# Mutating an antibody Fv against nucleoid-associated protein RPA0616

The target was nucleoid-associated protein RPA0616 from Rhodopseudomonas palustris.

Target sequence: MADFLGMMKQAAQLQSKMKAMQAELDQIEVEGLSGGGLVKVRMSAKMEVRGISIDPSLIKADEREVLEDLLAAAHGDAHRKAEAAMQEKMQALTGGLGLPPGLGLG

Starting Fv, numbered sequentially along each chain: VH: QVQLVQSGAEVKKPGASVKVSCKAFGYTLSRYFIHWVRQAPGQGLEWVGWIYPTTGKANYAQKFQGRVTMTRDTSISTAYMELSRLRSDDTAVYYCARMLRPPKKKMIWGQGTMVTVSS VL: DIQMTQSPSSVSASVGDRVTIACRASESIYYEVNWYQQRPGKAPQLLIYADDNLQSGVPSRFSGSGSGTDFTLTINSLQPEDFATYYCQQNDNDEITFGGGTKLEIK

Predicted starting complex, target first:
């Protein structure tokens, strides 16, 4: 019974930490840039686009191809940064739980 | 036909500056980023930076920060790269190139400008 | 900054051989990788764009593949005109990085 009760306490603690982790990831925001900041994409660590900023110089029919390229590049930069932020946060949380190194949640 | 035509070869002493020009034919310069890439003799390709001619905004590789300036004159469809405080390891062919996104991420290259830095 | 590590730096091969050239990115590429051929004294010429698309006029013996951090260029049945230097190139995040090059030499 002592082993079973201890396992249940650890499971409840892990579940609480995972719920807190999900909430923290939703609060973490990164910004992807392209064209030296002509386009910016804000993204959460859960990979949700939160906003897009486009320099007015790109709002012309003649600039469509450049705008499309910079949007794709800024989104890619945001995606890389969001992945890095997620991995860093998960590593910090799993390290705080005392989990073996091979049990990373990602 | 789209072409990028660069200024002629330059020989410079250490500590001097060089300004290479890149004139666009067959399209409007202000619609596309212009990249500068160099290649030292027997070496690989090295990105120097880009300029967005519409605004004049430029972005430089960290190695060249503080020594390179990229400008343009849209009235004559010409981009420029100026490299200052030259040293012998700046000896290279300097290319300008136009870049678009996929499948247009290919670079369309100028003919290259040899810059030789020697005492 | 994304680093592109290209290997091998040189390769010796015979006409008719199959050659594979690799590029590894230091971070995931959300865009695709391009491949260029350069002959001495000339500007590089595009071979492969967006990982696996042949540029117009490029023989079908050239192919590209890969994703994420690992990309390859393959040349099937080498021809005499294929002996040149090859570069991978990424332009993710509006920064351009070239691999160090692979010199393909006749054995």
């Amino acid at each position: 019974m002592a082993d079973f009760l201890g396992m249940m306490k650890q499971a409840a603690q892990l579940q609480s930490k995972m719920k807190a982790m999900q909430a923290e990831l939703d609060q973490i925001e990164v910004e992807g840039l392209s064209g030296g900041g002509l386009v910016k994409v804000r993204m959460s660590a859960k990979m949700e686009v939160r906003g897009i900023s486009i320099d007015p110089s790109l709002i012309k029919a003649d600039e469509r191809e450049v705008l499309e390229d910079l949007l794709a590049a800024a989104h890619g930069d945001a995606h890389r940064k969001a992945e890095a932020a997620m991995q860093e946060k998960m590593q910090a949380l799993t390290g705080g739980l005392g989990l073996p190194p091979g049990l990373g949640l990602g | 036909q789209v072409q990028l035509v660069q200024s002629g070869a330059e020989v410079k002493k250490p500590g001097a500056s060089v300004k290479v020009s890149c004139k666009a034919f067959g399209y409007t310069l202000s619609r596309y980023f212009i990249h500068w890439v160099r290649q030292a003799p027997g070496q690989g390709l090295e990105w120097v930076g880009w300029i967005y001619p519409t605004t004049g905004k430029a972005n430089y590789a960290q190695k060249f920060q503080g020594r390179v300036t990229m400008t343009r004159d849209t009235s004559i469809s010409t981009a420029y790269m100026e490299l200052s405080r030259l040293r012998s390891d700046d000896t290279a062919v300097y290319y300008c190139a136009r870049m678009l996104r996929p499948p247009k991420k290919k670079m369309i290259w100028g003919q290259g400008t040899m810059v030789t830095v020697s005492s | 900054d994304i680093q592109m590590t290209q290997s091998p730096s040189s390769v010796s091969a015979s006409v008719g051989d199959r050659v594979t050239i690799a590029c590894r990115a230091s971070e995931s590429i959300y865009y695709e990788v391009n491949w260029y051929q350069q002959r001495p004294g000339k500007a590089p010429q595009l071979l492969i764009y967006a990982d696996d698309n042949l540029q117009s006029g490029v023989p079908s013996r050239f192919s590209g593949s890969g994703s994420g951090t690992d990309f390859t260029l393959t040349i099937n049945s080498l021809q005499p005109e294929d002996f040149a230097t090859y570069y991978c190139q990424q332009n993710d995040n509006d920064e351009i990085t070239f691999g160090g090059g692979t010199k393909l030499e006749i054995k």

All structures and binding outcomes here were predicted from computer models, and none was measured.

## Candidate 1: heavy-chain L100V and light-chain S28G

Next to the starting design, its parent, the variant with heavy-chain L100V and light-chain S28G was predicted to bind equally well. Heavy-chain position 100, in CDR-H3, only grazed target E65 and D69 as either leucine or valine. Light-chain position 28, in CDR-L1, stayed at the fringe of target R80. Trimming such lightly engaged side chains apparently cost little, and the parent was kept.

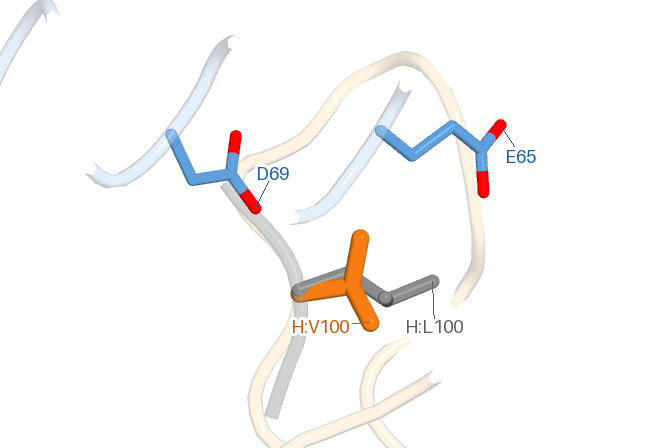
Heavy-chain L100V near target E65 and D69, with the old side chain in gray, the new one in orange and target residues in blue. The close-ups each come from a single predicted structure, whose polar contacts are dashed; some don't hold up in repeat predictions, and the text doesn't count them.

## Candidate 2: heavy-chain R31S/T55I

The predicted consequence of heavy-chain R31S/T55I was stronger binding. In CDR-H1, R31 had rested against target D62, whereas serine only brushed target D62, E63 and V66. In CDR-H2, isoleucine kept threonine's faint contact with target S57 and also approached target L38.

A nonpolar group beside that leucine may have helped, as may a smaller residue at position 31, but these light contacts did not clearly explain the gain. The pair became the new parent.

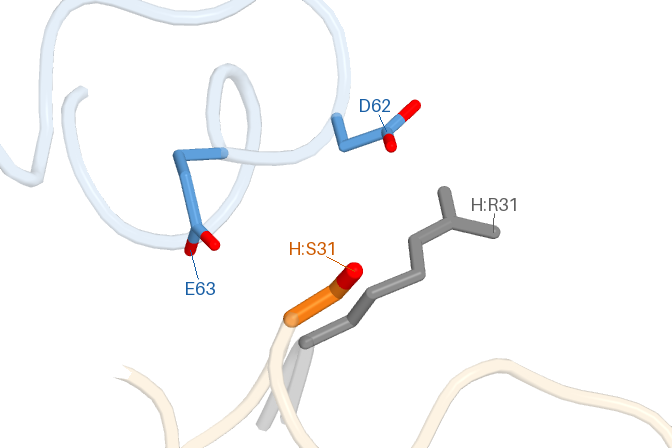
Heavy-chain R31S near target D62 and E63.

## Candidate 3: heavy-chain S30T/T54N

The heavy-chain S30T/T54N variant was expected to gain affinity for the target. Position 30, in CDR-H1, remained at the edge of target E63. In CDR-H2, T54 had hydrogen-bonded to that glutamate, while N54 simply lay against it.

Nearby, heavy-chain S31 gained a hydrogen bond to the backbone of target D62, and heavy-chain Y52 and I55 settled against target V66 and L38, respectively. The benefit may have come from better seating of both loops, though neither mutation could be credited alone. Both were carried forward.

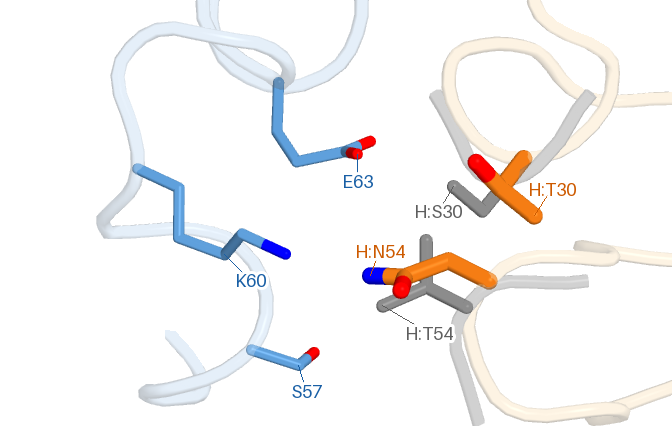
Heavy-chain S30T/T54N with target S57, K60 and E63.

## Candidate 4: light-chain D92S

Compared with the parent, light-chain D92S bound equally well in the prediction. D92, in CDR-L3, had lain against target R80, forming a salt bridge and a backbone hydrogen bond. Serine made no lasting contact, and heavy-chain Y32 and K106 lost their packing against target E65. The salt bridge seemed dispensable, perhaps because pairing charges repays little more than the cost of removing their water. The parent stayed.

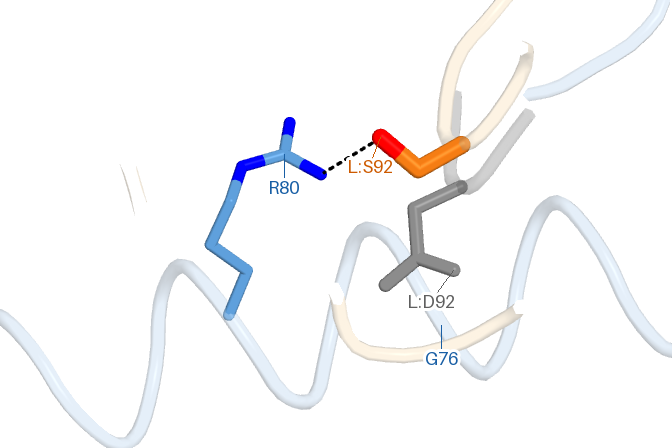
Light-chain D92S near target G76 and R80.

## Candidate 5: light-chain D92V

The computed effect of light-chain D92V was strengthened binding. Valine also gave up the bonds to target R80, and only skimmed that residue and target D77. Elsewhere, heavy-chain F33 met target L38, heavy-chain K105 met target E65, and light-chain N93 met target L33, while CDR-H2 lost some packing against target G36 and L38.

Since serine had removed the same charge without benefit, valine's branched, nonpolar shape probably mattered, perhaps by shifting how the Fv sat. D92V joined the parent.

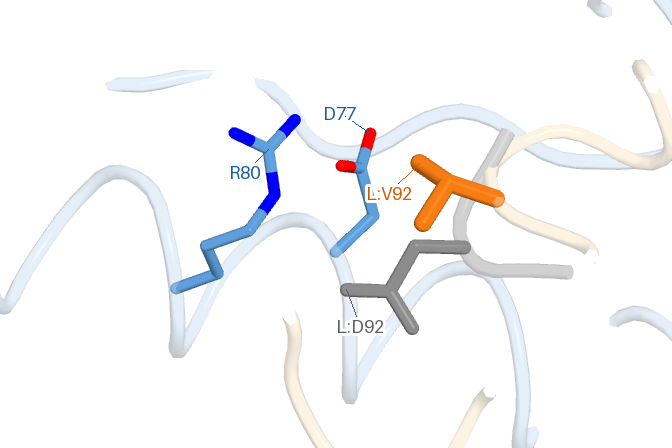
Light-chain D92V near target D77 and R80, with the old binder laid onto the new pose.

## Candidate 6: heavy-chain R101G

The heavy-chain R101G variant was predicted to lose affinity. R101, in CDR-H3, had stretched across target D69 and A73, holding D69 through a salt bridge and a backbone hydrogen bond. Glycine hardly reached that aspartate. With the rest of the loop sequence unchanged, nothing appeared to replace arginine's hold on the acidic helix, and the mutation was dropped.

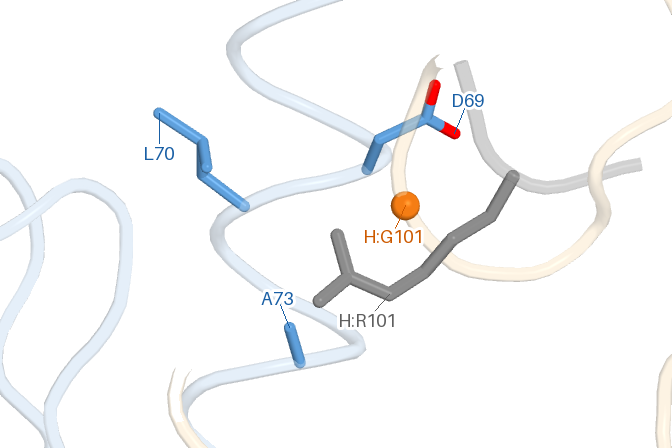
Heavy-chain R101G with target D69, L70 and A73.

## Candidate 7: heavy-chain P103V

Next to the parent, heavy-chain P103V was modelled as binding worse. Neither residue at this CDR-H3 position made steady contact, so the effect was presumably indirect. Proline restricts the backbone, and replacing it may have unsettled this version of the loop. Among other shifts, heavy-chain L100 lost its packing against target V66, and light-chain N93 lost a hydrogen bond to the backbone of target G36. The parent was retained.

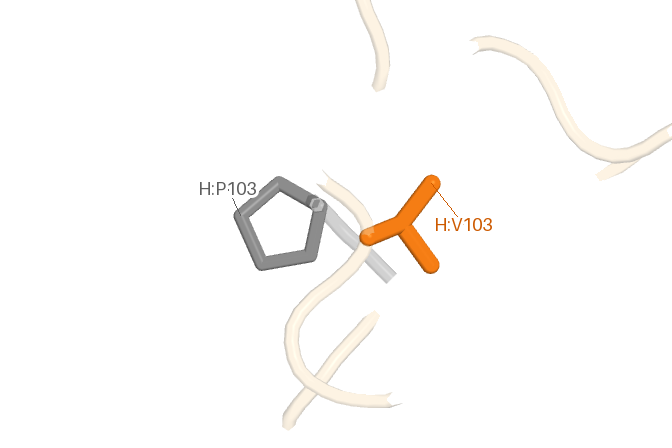
Heavy-chain P103V, with no target residue close enough to be drawn.

## Candidate 8: heavy-chain R101G/P102Y/K104H

The predicted result of heavy-chain R101G/P102Y/K104H was weakened binding. CDR-H3 gave up the salt bridges from R101 to target D69 and from K104 to target E68. G101 and Y102 made backbone hydrogen bonds to target D69, but H104 found no stable partner. Those bonds, and a new salt bridge from heavy-chain K106 to target E65, apparently did not cover the losses. The combination was set aside.

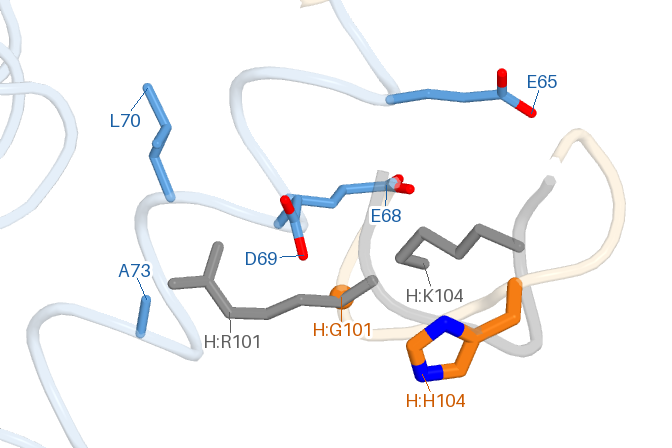
Heavy-chain R101G/K104H with target E65, E68, D69, L70 and A73.

## Candidate 9: heavy-chain Y32R

The heavy-chain Y32R variant was expected to lose affinity. In CDR-H1, tyrosine's hydrogen bond to target E65 became a salt bridge from arginine. Although some neighboring contacts formed, heavy-chain S31 and N54 lost their hydrogen bonds to the target backbone at D62 and S57. The long, flexible side chain may have matched the charge at the expense of the surrounding fit. The parent kept Y32.

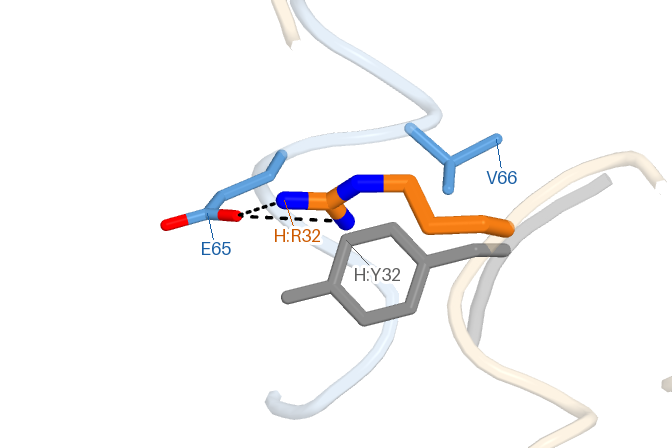
Heavy-chain Y32R near target E65 and V66.

## Candidate 10: heavy-chain R101G/P103V/K104H

Relative to the parent, heavy-chain R101G/P103V/K104H was predicted to bind better. The salt bridges from R101 and K104 disappeared again, and G101 only grazed target D69. This time, however, V103 lay against that aspartate and made a backbone hydrogen bond to it. H104 fitted against target E65 and D69, hydrogen-bonded to target E68, and made its own backbone hydrogen bond to D69.

R101G and P103V had each been unfavorable alone, and H104 had been disengaged in candidate 8. A plausible reading is that glycine's flexibility and the removal of P103 together let CDR-H3 take a shape that brought histidine to the helix. The three mutations entered the parent as a set.

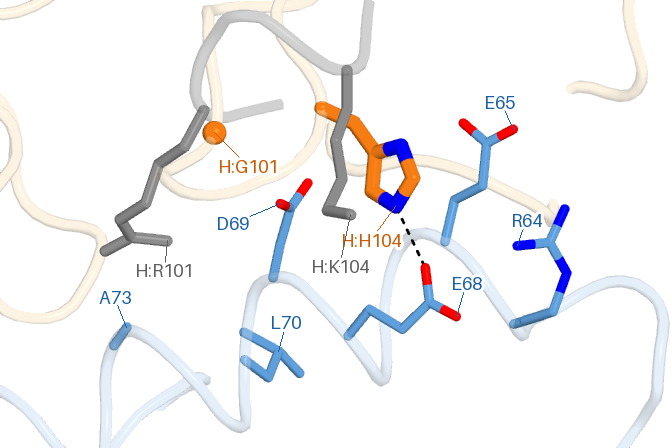
Heavy-chain R101G/K104H with target R64, E65, E68, D69, L70 and A73.

## Candidate 11: heavy-chain F33L and light-chain N93Y

The modelled consequence of heavy-chain F33L with light-chain N93Y was preserved binding. In CDR-H1, phenylalanine had covered target G35, V66 and L70, while the smaller leucine kept only V66. In CDR-L3, tyrosine exchanged asparagine's hydrogen bond and packing at target D77 for packing against target D69 and L70. One aromatic ring may have compensated for the other near L70, but neither mutation was tested alone. The parent was unchanged.

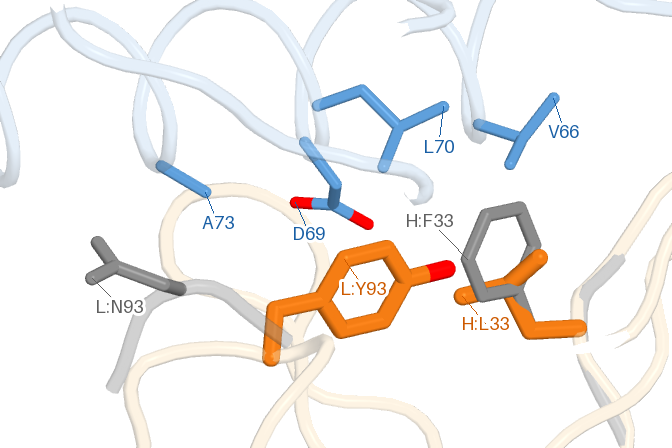
Light-chain N93Y and heavy-chain F33L with target V66, D69, L70 and A73, the old binder overlaid on the new pose.

## Candidate 12: heavy-chain K57E/G101N

The heavy-chain K57E/G101N variant was predicted to lose a great deal of affinity. K57, in CDR-H2, had lain along target G36 and L38 and hydrogen-bonded to the G36 backbone. Glutamate only brushed target G35 and L38, and it brought negative charge toward an already acidic site.

N101 gained packing and a backbone hydrogen bond at target D69, which made K57E the likelier cause, although losing glycine could also have strained CDR-H3. Neither mutation was kept.

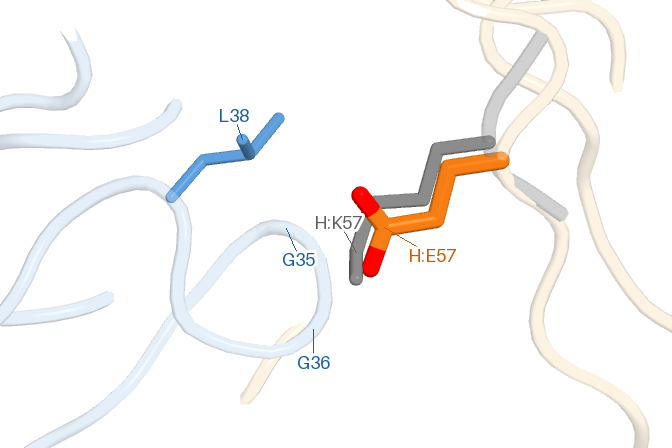
Heavy-chain K57E near target G35, G36 and L38.

## Candidate 13: heavy-chain T30N/H104Y

Beside the parent, heavy-chain T30N/H104Y was computed to bind far worse. Position 30 stayed in marginal contact with target E63. Y104 merely skimmed target D69, losing histidine's packing and its hydrogen bonds to target E68 and D69. The larger ring probably did not fit where histidine had, though a contribution from T30N could not be excluded. The parent stood.

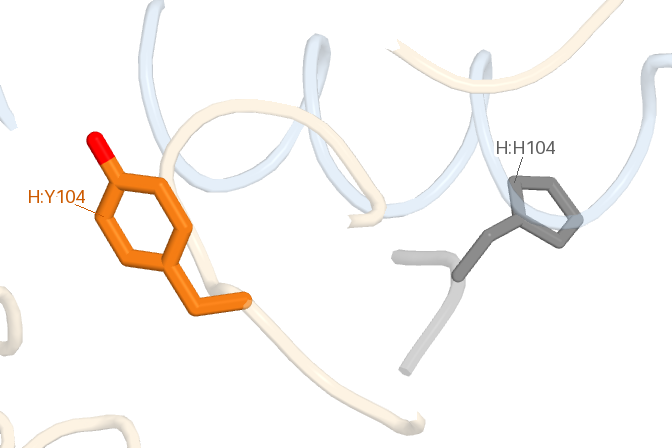
Heavy-chain H104Y, with the old binder laid onto the new pose and no target residue near enough to be drawn.

## Candidate 14: heavy-chain N54S/H104S

The expected consequence of heavy-chain N54S/H104S was greatly weakened binding. In the parent, N54 hydrogen-bonded to target K60 and the backbone of target S57, whereas serine bonded to target E63 instead. S104 had no persistent contact, and heavy-chain S31 and Y32 lost their hydrogen bonds to target D62 and E65. Serine may have been too short to do the original job at either position, but the two effects could not be separated. The pair was discarded.

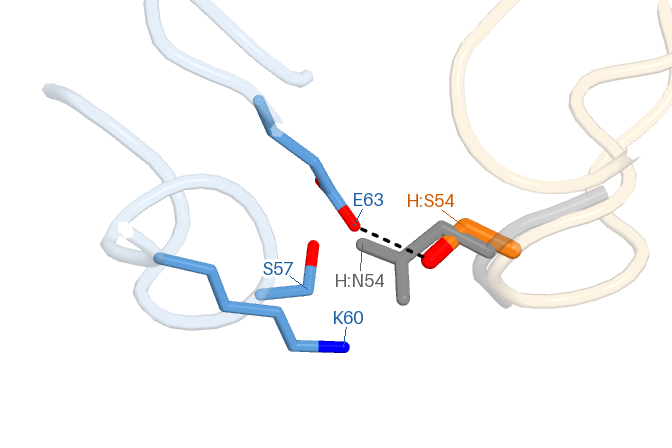
Heavy-chain N54S with target S57, K60 and E63.

## Candidate 15: heavy-chain H104N/K106Y and light-chain E27W

The variant combining heavy-chain H104N/K106Y with light-chain E27W was predicted to suffer a large loss of affinity. In CDR-H3, N104 disengaged from the target, and Y106 replaced lysine's salt bridge to target E65 with a hydrogen bond and packing. In CDR-L1, W27 reached target R80, where the parent's glutamate had made no steady contact.

Asparagine can mimic some of histidine's hydrogen bonding but lacks its ring. The repeated steep losses pointed to heavy-chain H104 as important, although it was never replaced alone. These mutations were not adopted.

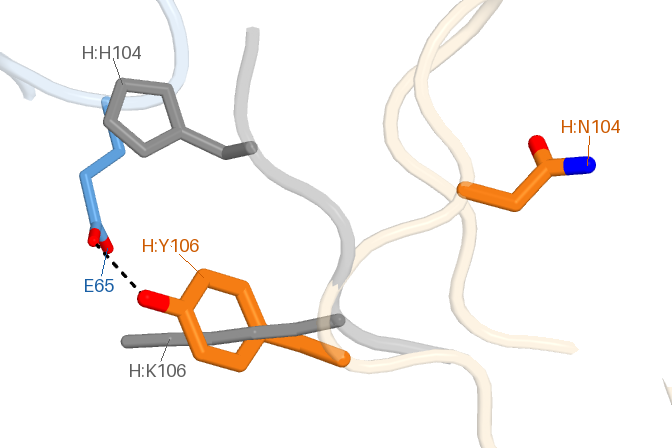
Heavy-chain H104N/K106Y near target E65, with the old binder overlaid on the new pose.

## Candidate 16: heavy-chain Y52K/K57A

Next to the parent, heavy-chain Y52K/K57A was predicted to bind worse. Y52, in CDR-H2, had nestled among target L38, L58, E63 and V66 while hydrogen-bonding to E63. Lysine offered only a salt bridge to that glutamate, and A57 lost the contacts with target G36 and L38. The new charge pair seemed a poor exchange for aromatic packing and the reach of K57, and the parent was kept.

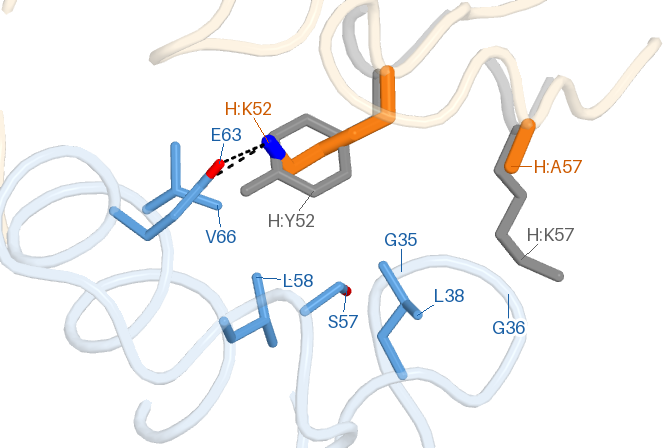
Heavy-chain Y52K/K57A with target G35, G36, L38, S57, L58, E63 and V66.

## The final design and what the target favored

Candidate 10 was the best design overall, with far better predicted binding than the starting Fv. It carried heavy-chain S30T/R31S/T54N/T55I/R101G/P103V/K104H and light-chain D92V.

Final sequence: VH: QVQLVQSGAEVKKPGASVKVSCKAFGYTLTSYFIHWVRQAPGQGLEWVGWIYPNIGKANYAQKFQGRVTMTRDTSISTAYMELSRLRSDDTAVYYCARMLGPVHKKMIWGQGTMVTVSS VL: DIQMTQSPSSVSASVGDRVTIACRASESIYYEVNWYQQRPGKAPQLLIYADDNLQSGVPSRFSGSGSGTDFTLTINSLQPEDFATYYCQQNVNDEITFGGGTKLEIK

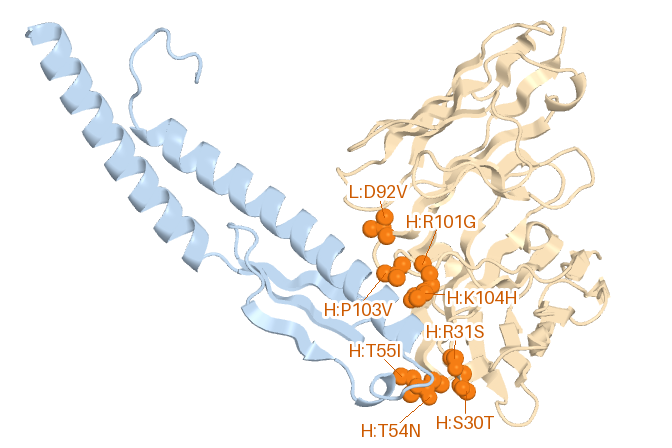
The whole final complex, with the target in pale blue, the binder in pale orange and side chains that differ from the start as orange spheres.

Along the target's acidic helix, the predictions favored a closely fitting CDR-H3. Heavy-chain G101, P102, V103 and H104 appeared to act as a unit, supplying backbone hydrogen bonds to target D69 and a compact polar ring beside target E65 and E68. Heavy-chain Y32 and K106 added a hydroxyl and a positive charge for target E65.

Around target G35, G36, L38 and V66, the favored design used aromatic heavy-chain F33, W50 and Y52, nonpolar I55, and the long hydrogen-bond donor K57. Small polar heavy-chain S31 and N54 bonded to the target backbone nearby. Light-chain Y30, Y31, N93 and D94 completed the interface, and light-chain position 92 did better with valine than with aspartate or serine.

The predictions disfavored candidates that replaced heavy-chain H104, K57, Y52 or N54, although all of that evidence came from combined mutations. They also disfavored the partial versions of the CDR-H3 change that were tried, and the exchange of a well-placed tyrosine for a positive charge. Even on this acidic surface, loop shape, packing and hydrogen bonds seemed to count for more than extra salt bridges.